The target is a DUF4333 domain-containing protein from Mycobacteriaceae.

Target sequence: MSTQMSRLTVLALAGLLLSGCEANVSLGSSSPELAKAKLEQGLTDGIRDKTGVTLTGATCDGPLKGQKGATQRCAVVDAEGRTIDVTVMATDVQGSQIAFNWKVDDRPAGSAA

Starting minibinder sequence: SPPPLSPEDERLVEYYLSDPRALIQFAGFVSATDPEAMALGQDDGFDPSPEARERYRRILAAIRRRIAARRQ

Predicted starting complex, target first:
Amino acid sequence: MSTQMSRLTVLALAGLLLSGCEANVSLGSSSPELAKAKLEQGLTDGIRDKTGVTLTGATCDGPLKGQKGATQRCAVVDAEGRTIDVTVMATDVQGSQIAFNWKVDDRPAGSAA
Amino acid sequence: SPPPLSPEDERLVEYYLSDPRALIQFAGFVSATDPEAMALGQDDGFDPSPEARERYRRILAAIRRRIAARRQ
């Protein structure tokens, strides 16, 4: 004799057909962006091209949005293993290409390391 | 051949060669003074004279030559 017979009774109406194929608002915010890895390589290449310095690494906190004035925080590593914090800033966006520049951070006094 | 740098500018070259952090900062500064970058993004921007821009470019170019020569 089974002691339990309670199954949830769920009212489910078969209402169908709705397919929101949003037709218009698709990419309301599809601004291009420069992926993290491409930003890191572009920063490394840009510094080498301008100065002749070869960095051993570059790490950014994320991508760079394709909007003039957008910023991203990055860190680059020199040949002696020292980390230099920089901020990159988008300076121009044309089509899918994003130009940027960099500025070395002063390393805020609160980051005592 | 390009004209020689002034003695003051040669001292700046030596300073930047000795301090990679300062060099990377200077390169970003010089890039921000390029006419194309200024035309694209300068609303409250820095606007150095043409002579100052040329001086900065010549200093940075000298630094690049010295670093390239060291790799030989």

All structures and binding outcomes described here are predicted by computation, and none has been measured.

The first variant mutates binder Arg21 to Gly and Leu40 to Glu, and it ranks far lower than the starting design. Arg21, on helix 2, normally lies against target Ile84 and Val104 and hydrogen-bonds to the Asp105 backbone, while Leu40 only grazes target Asp92. The variant cannot be placed reliably on the target. Glycine removes a contacting side chain and may loosen the helix, but the new glutamate could also be responsible.

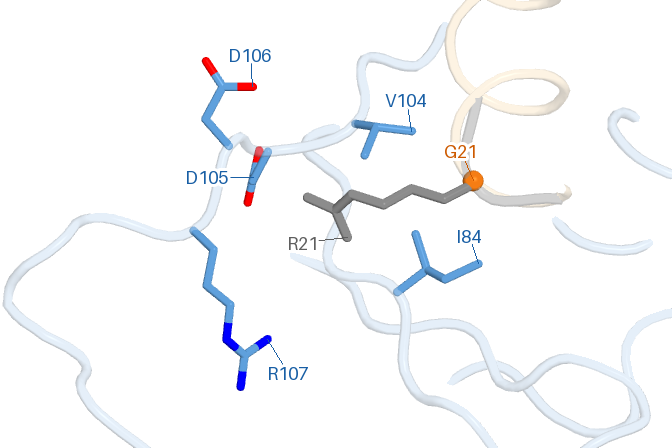
Arg21 to Gly, overlaid on the earlier pose near target Ile84, Val104 and Asp105, with the old side chain in gray, the new in orange and target residues in blue. Here and below, any dashes link polar atoms that lie close in one sampled model; the discussion ignores those that don't recur across predictions.

Mutating Ile24 to Val and Gln25 to Leu also underperforms by a wide margin in silico. In the parent sequence, Ile24 sits against target Ile47 and Val104 and makes a backbone hydrogen bond to Trp102, while Gln25 touches target Val104 and bonds to its backbone. No dependable pose emerges for the variant. Valine's shorter reach and leucine's lack of a hydrogen-bonding side chain are both plausible causes.

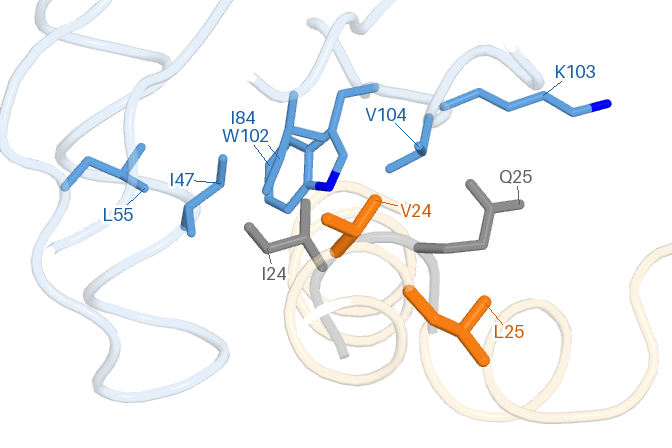
Ile24 to Val and Gln25 to Leu, overlaid on the parent pose near target Ile47, Trp102 and Val104.

With Ile24 to Tyr and Leu60 to Tyr, the design ranks lower. Tyr24 reaches target Ile47, Val53 and Ile84 and hydrogen-bonds to Asp78, but leaves Val104. Tyr60 loses the leucine's faint contact with target Lys50 and Thr51. The binder shifts, gaining some contacts with those two residues while Gly28 loses its bond to target Asn101 and Arg64 releases target Lys50, so the rings may be hard to accommodate.

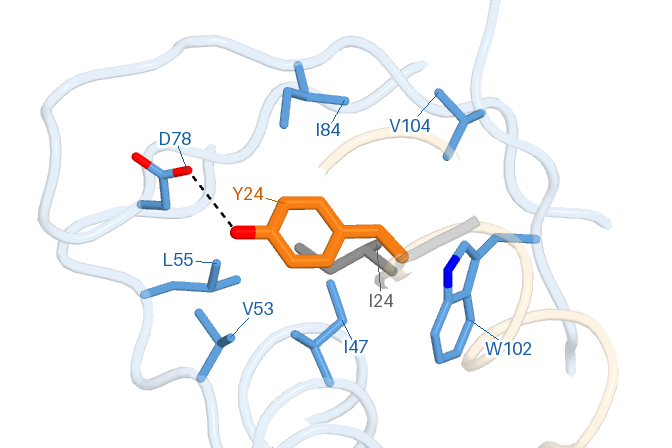
Ile24 to Tyr among target Ile47, Val53, Asp78 and Ile84.

Gln25 to Val with Arg64 to Asn ranks about level with the parent sequence and is not carried forward. Val25 still touches target Val104, without the hydrogen bond. Asn64 only brushes target Lys50, whereas arginine bonds to its backbone and lies along both it and Thr51. The binder adopts a different pose, and the contacts do not explain why these losses are tolerated.

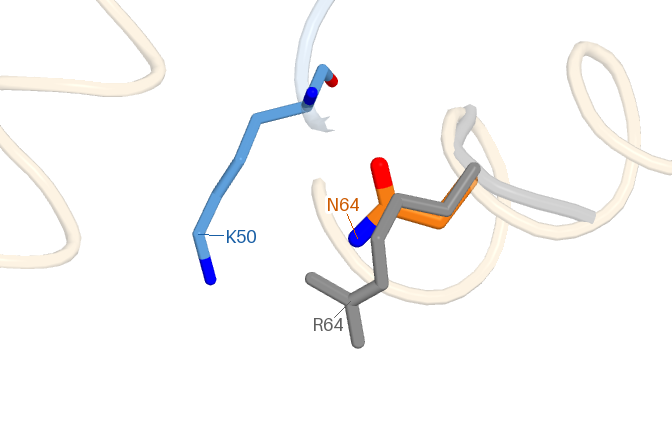
Arg64 to Asn beside target Lys50, with the parent binder overlaid on the new pose.

The single mutation Asp34 to Gln outperforms the parent sequence in silico and is kept. Neither residue makes a lasting target contact from this loop, although binder Arg71 gains a hydrogen bond to target Thr54. Removing a negative charge may help indirectly, but the local contacts offer no explanation.

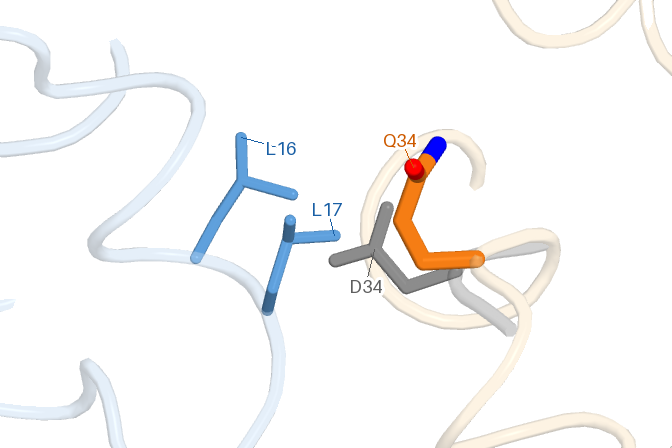
Asp34 to Gln with target Leu16 and Leu17, the parent binder overlaid on the new pose.

On this new parent sequence, Ala27 to Ile ranks far lower. The alanine, on helix 2, lightly touches target Lys50, Thr51 and Trp102, and with isoleucine the binder has no reliable placement. The likely reading is that this space admits a methyl group but not a bulky, branched side chain.

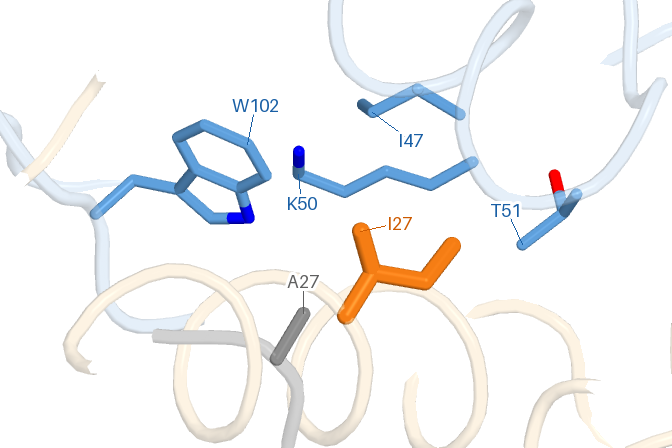
Ala27 to Ile near target Ile47, Lys50, Thr51 and Trp102.

Pairing Ile24 to Tyr with Glu36 to Tyr underperforms heavily in silico. Tyr24 keeps target Ile47 and trades Val104 for Val53, Leu55, Val76 and Ile84, and Tyr36 finds a new contact at target Thr91. On helix 4, however, Ile67 leaves target Gly52 and Arg71 loses its bond to target Thr54. Wider contact at one site appears to come at the expense of the fit elsewhere.

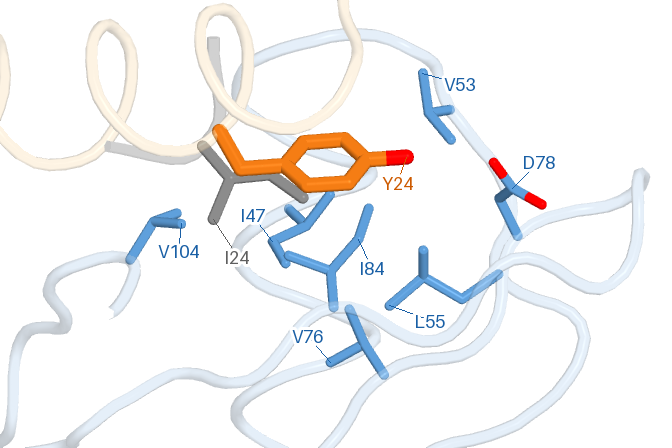
Ile24 to Tyr among target Ile47, Val53, Leu55, Val76 and Ile84.

A variant carrying Gly41 to Trp and Ile63 to Thr ranks higher and becomes the parent sequence. Where glycine makes no steady contact, Trp41 on helix 3 rests against target Lys103, whose long aliphatic stem suits an aromatic ring. Thr63 gives up a marginal contact with target Thr51. Binder Glu36 now meets target Lys68, Arg64 moves its hydrogen bond from the backbone of target Lys50 to that of Asp49, and Arg71 lets go of target Thr54. The tryptophan may contribute, though this variant does not separate the two mutations.

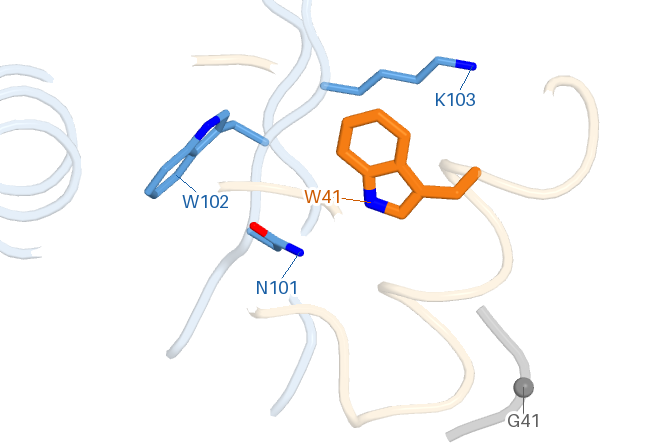
Gly41 to Trp near target Asn101, Trp102 and Lys103, with the parent binder overlaid on the new pose.

Gln25 to Val, this time alone, ranks lower. Both side chains touch target Val104, but the pose shifts: binder Arg21 and Ile24 come off that valine, and Arg21 loses its bond to the target Asp105 backbone. New contacts with target Val53, Ala109 and Gly110 apparently do not compensate. Valine's branching close to the backbone may change how helix 2 sits.

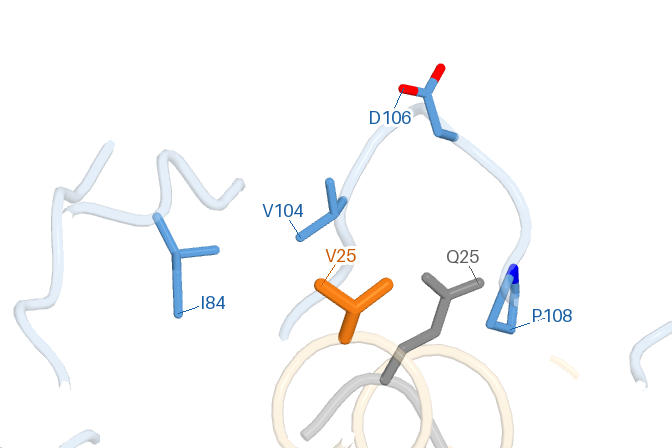
Gln25 to Val near target Ile84, Val104, Asp106 and Pro108.

Changing Trp41 to Phe and Asp44 to Trp underperforms in silico. Phe41 still leans on target Lys103, but the salt bridge from binder Asp44 to that lysine is gone, and Trp44 only skims target Lys103 and Val104. The lost charge pair is a plausible cost, as is the smaller ring at position 41.

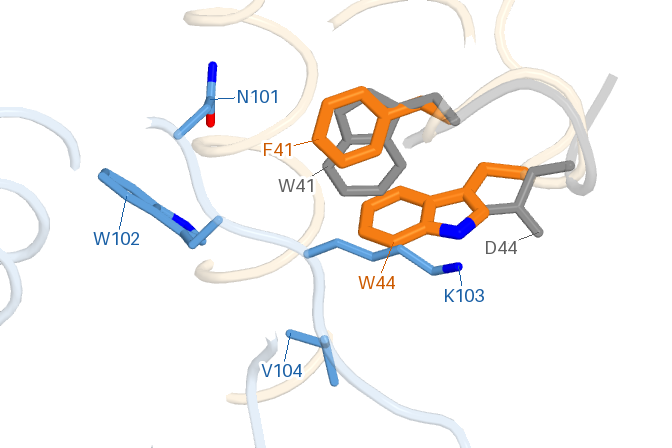
Trp41 to Phe and Asp44 to Trp beside target Trp102, Lys103 and Val104.

The ranking is also lower for Arg64 to Pro. Proline keeps the contact with target Thr51 but loses those with Lys50 and the Asp49 backbone. Binder Leu60 and Thr63 pick up contacts with target Lys50 and Thr51, respectively. Since asparagine is tolerated here in an earlier double mutant, proline's tendency to distort a helix may matter in addition to the missing arginine.

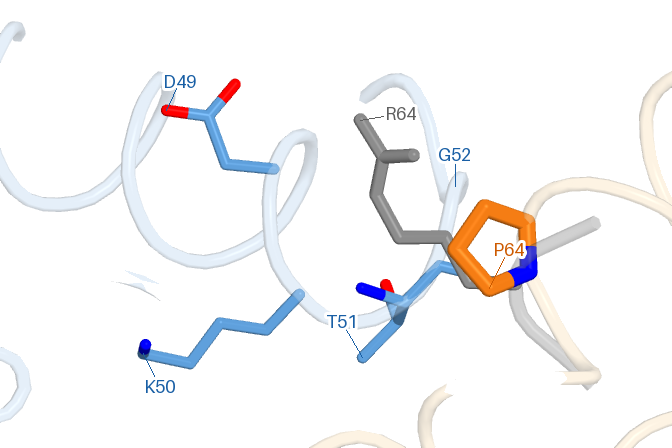
Arg64 to Pro near target Asp49, Lys50 and Thr51, with the parent binder overlaid on the new pose.

Leu23 to Asn combined with Leu40 to Ala ranks far lower. In the parent sequence, Leu23 covers target Thr51, and Leu40 nestles against target Met89 and Lys103, with a backbone hydrogen bond to the lysine. The variant yields no trustworthy pose. Stripping hydrophobic surface from two helices at once probably accounts for this, though each mutation's share is unknown.

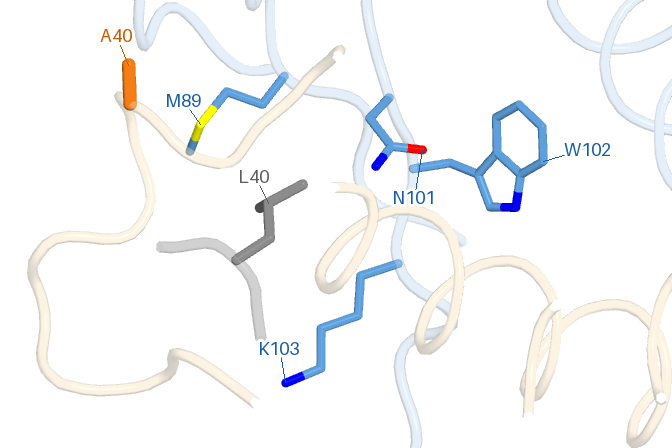
Leu40 to Ala, overlaid on the parent pose near target Met89 and Lys103.

With Arg21 to Met and Gln25 to His, the binder underperforms in silico. Met21 keeps target Ile84 but exchanges Val104 and Asp105 for Asp78 and Arg82. His25 extends from target Val104 to Asp106 and Pro108, bonding to the Asp106 backbone. As the pose shifts, other contacts form, but Ile24 loses target Val104, Gly28 its bond to target Asn101, and Glu36 its contact with target Lys68. The new contacts seem a poor trade for the old.

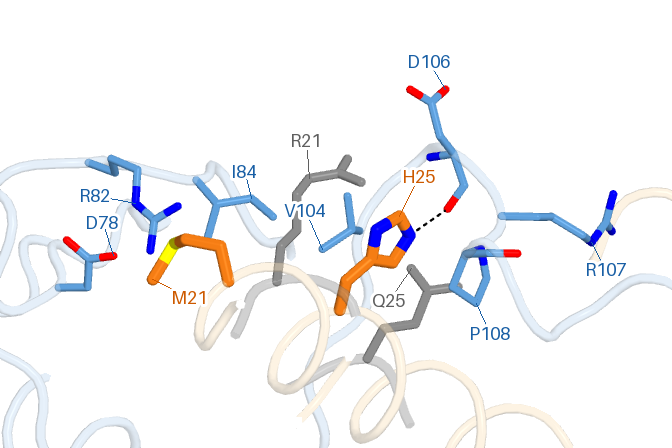
Arg21 to Met and Gln25 to His near target Asp78, Arg82, Ile84, Val104 and Asp106.

Leu23 to Ile together with Gln34 to His ranks lower. Ile23 touches target Thr51 as leucine does. Gln34 rests on target Thr91 in the current parent sequence, and histidine does not hold that contact. The binder shifts, bringing its Pro20 against target Arg82. Either the lost loop contact or the altered branching at position 23 could be the cause.

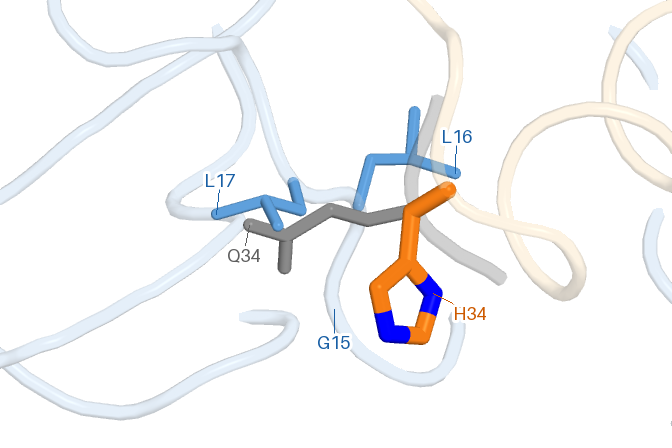
Gln34 to His with target Gly15, Leu16 and Leu17, the parent binder overlaid on the new pose.

On its own, Leu60 to Phe underperforms in silico. Both residues merely graze target Lys50, so the ring adds little locally. The pose moves, bringing Ile24 against target Trp102 and Ile67 against target Thr51, while Gly28 loses its bond to target Asn101 and Arg64 comes off Thr51. Extra bulk here seems to disturb how the binder is seated.

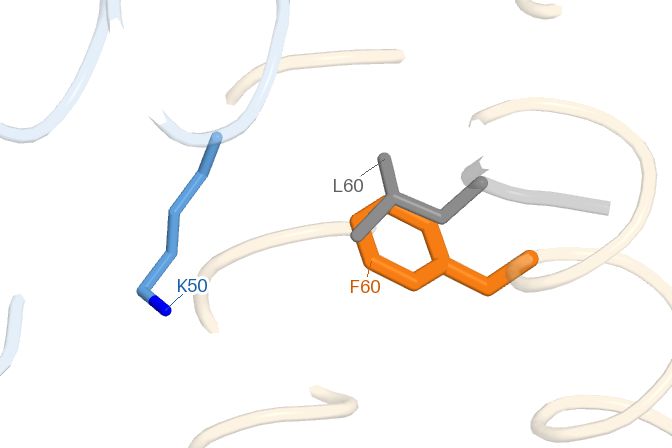
Leu60 to Phe beside target Lys50.

Mutating Gln25 to Asn and Arg71 to Asn outperforms the parent sequence in silico, and both changes are carried forward. Asn25 keeps the contact with target Val104 and adds a hydrogen bond to its backbone, which glutamine no longer makes in this parent. Asn71 bonds to the backbone of target Gly52, where arginine has no stable contact. Short amides appear well matched to these backbone groups, although neither mutation can be credited alone.

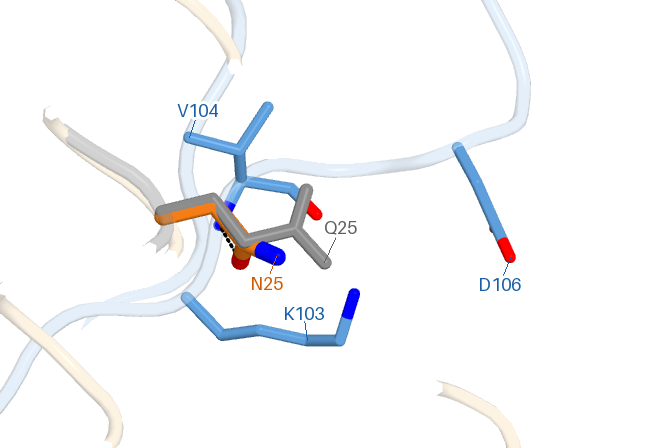
Gln25 to Asn near target Lys103, Val104 and Asp106.

Against the updated parent sequence, Trp41 to Pro ranks lower. The tryptophan now lies across target Trp102 and Lys103, and proline holds neither. The pose shifts, Leu40 comes away from target Met89 and Lys103, and Asp44 loses its salt bridge. Both the missing ring and strain in helix 3 could contribute.

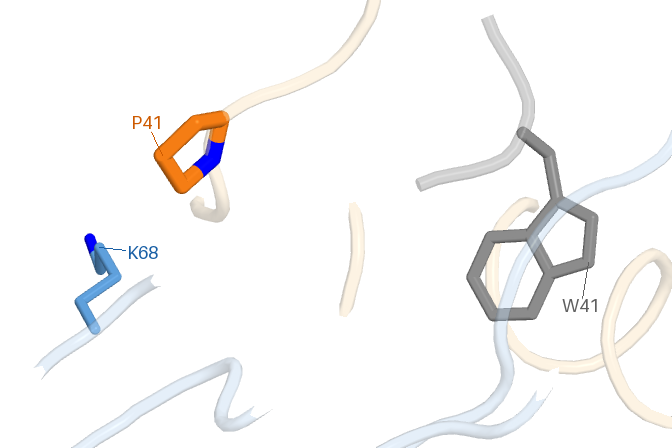
Trp41 to Pro with target Lys68, the parent binder overlaid on the new pose.

The variant with Leu23 to Val and Ile24 to Lys underperforms severely in silico. It has no credible pose, whereas the parent sets Leu23 on target Thr51 and Ile24 against target Ile47 and Val104. Burying a charge among those hydrophobic residues is likely to be costly, and the shorter valine may add to the loss.

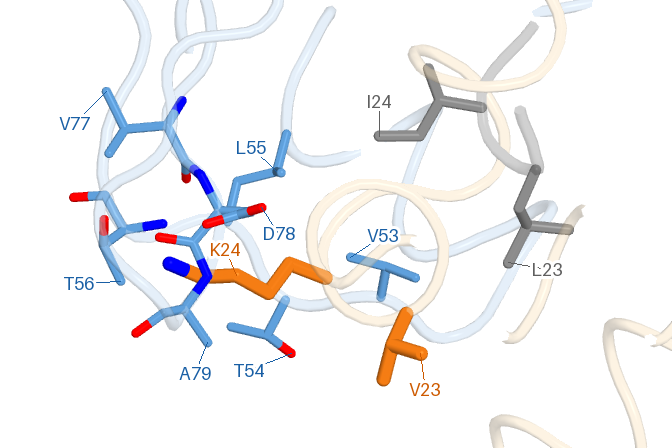
Leu23 to Val and Ile24 to Lys, overlaid on the parent pose with target Val53, Leu55 and Asp78.

Trp41 to Ser ranks lower than the parent sequence. Serine gives up target Trp102 and Lys103 for a glancing contact with Lys68. As with proline, Leu40 loses target Met89 and Lys103, and the Asp44 salt bridge breaks. Because serine lacks proline's backbone constraint, the shared losses suggest that the large ring itself helps hold its neighbors against the target.

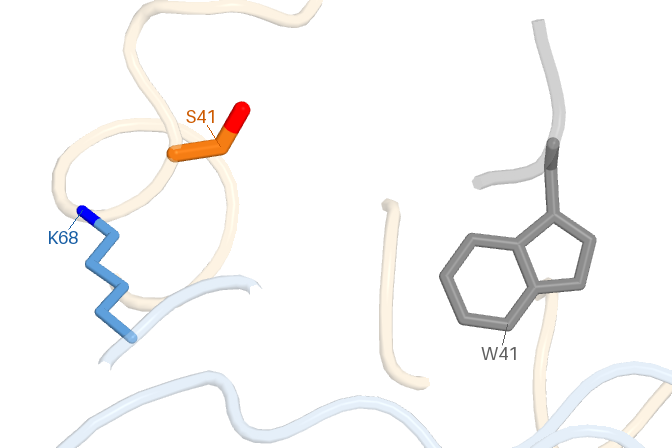
Trp41 to Ser with target Lys68, the parent binder overlaid on the new pose.

The best design overall carries Gln25 to Asn, Asp34 to Gln, Gly41 to Trp, Ile63 to Thr and Arg71 to Asn. It ranks far higher than the starting design, and its interface is predicted with confidence.

Final sequence: SPPPLSPEDERLVEYYLSDPRALINFAGFVSATQPEAMALWQDDGFDPSPEARERYRRILAATRRRIAARNQ

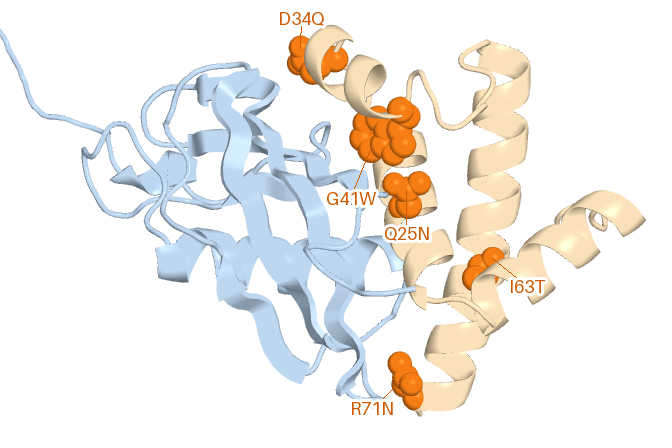
The whole final complex, with the target in pale blue, the binder in pale orange and side chains that differ from the start as orange spheres.

The predictions favor a binder that engages this target with three helices. On helix 2, they favor a medium-sized aliphatic side chain, Ile24, against target Ile47 and Val104. Around it, Leu23 covers target Thr51, the long side chain of Arg21 lies over target Ile84 and Val104, and the short amide of Asn25 bonds to the target Val104 backbone. Position 27 appears best kept small. The evidence for positions 21, 23 and 24 comes only from double mutants.

Around helix 3, the favored arrangement surrounds target Lys103 with an aliphatic Leu40, a large aromatic Trp41 and an acidic Asp44. Leu40 also reaches target Met89 and Trp41 target Trp102, while Gln34 and Ala37 meet target Thr91 and Asn101, respectively. On helix 4, Arg64, Ile67 and Asn71 follow the target from Asp49 to Gly52, combining close contact with hydrogen bonds to its backbone.

The predictions disfavor bulk at binder position 27, aromatic rings at 60, small residues at 41 and proline in the contacting helices. Variants with tyrosine, valine or lysine at 24, or without the leucines at 23 and 40, also rank lower. Added contacts are no guarantee of better predicted binding, particularly when the binder shifts and gives up existing ones to make them.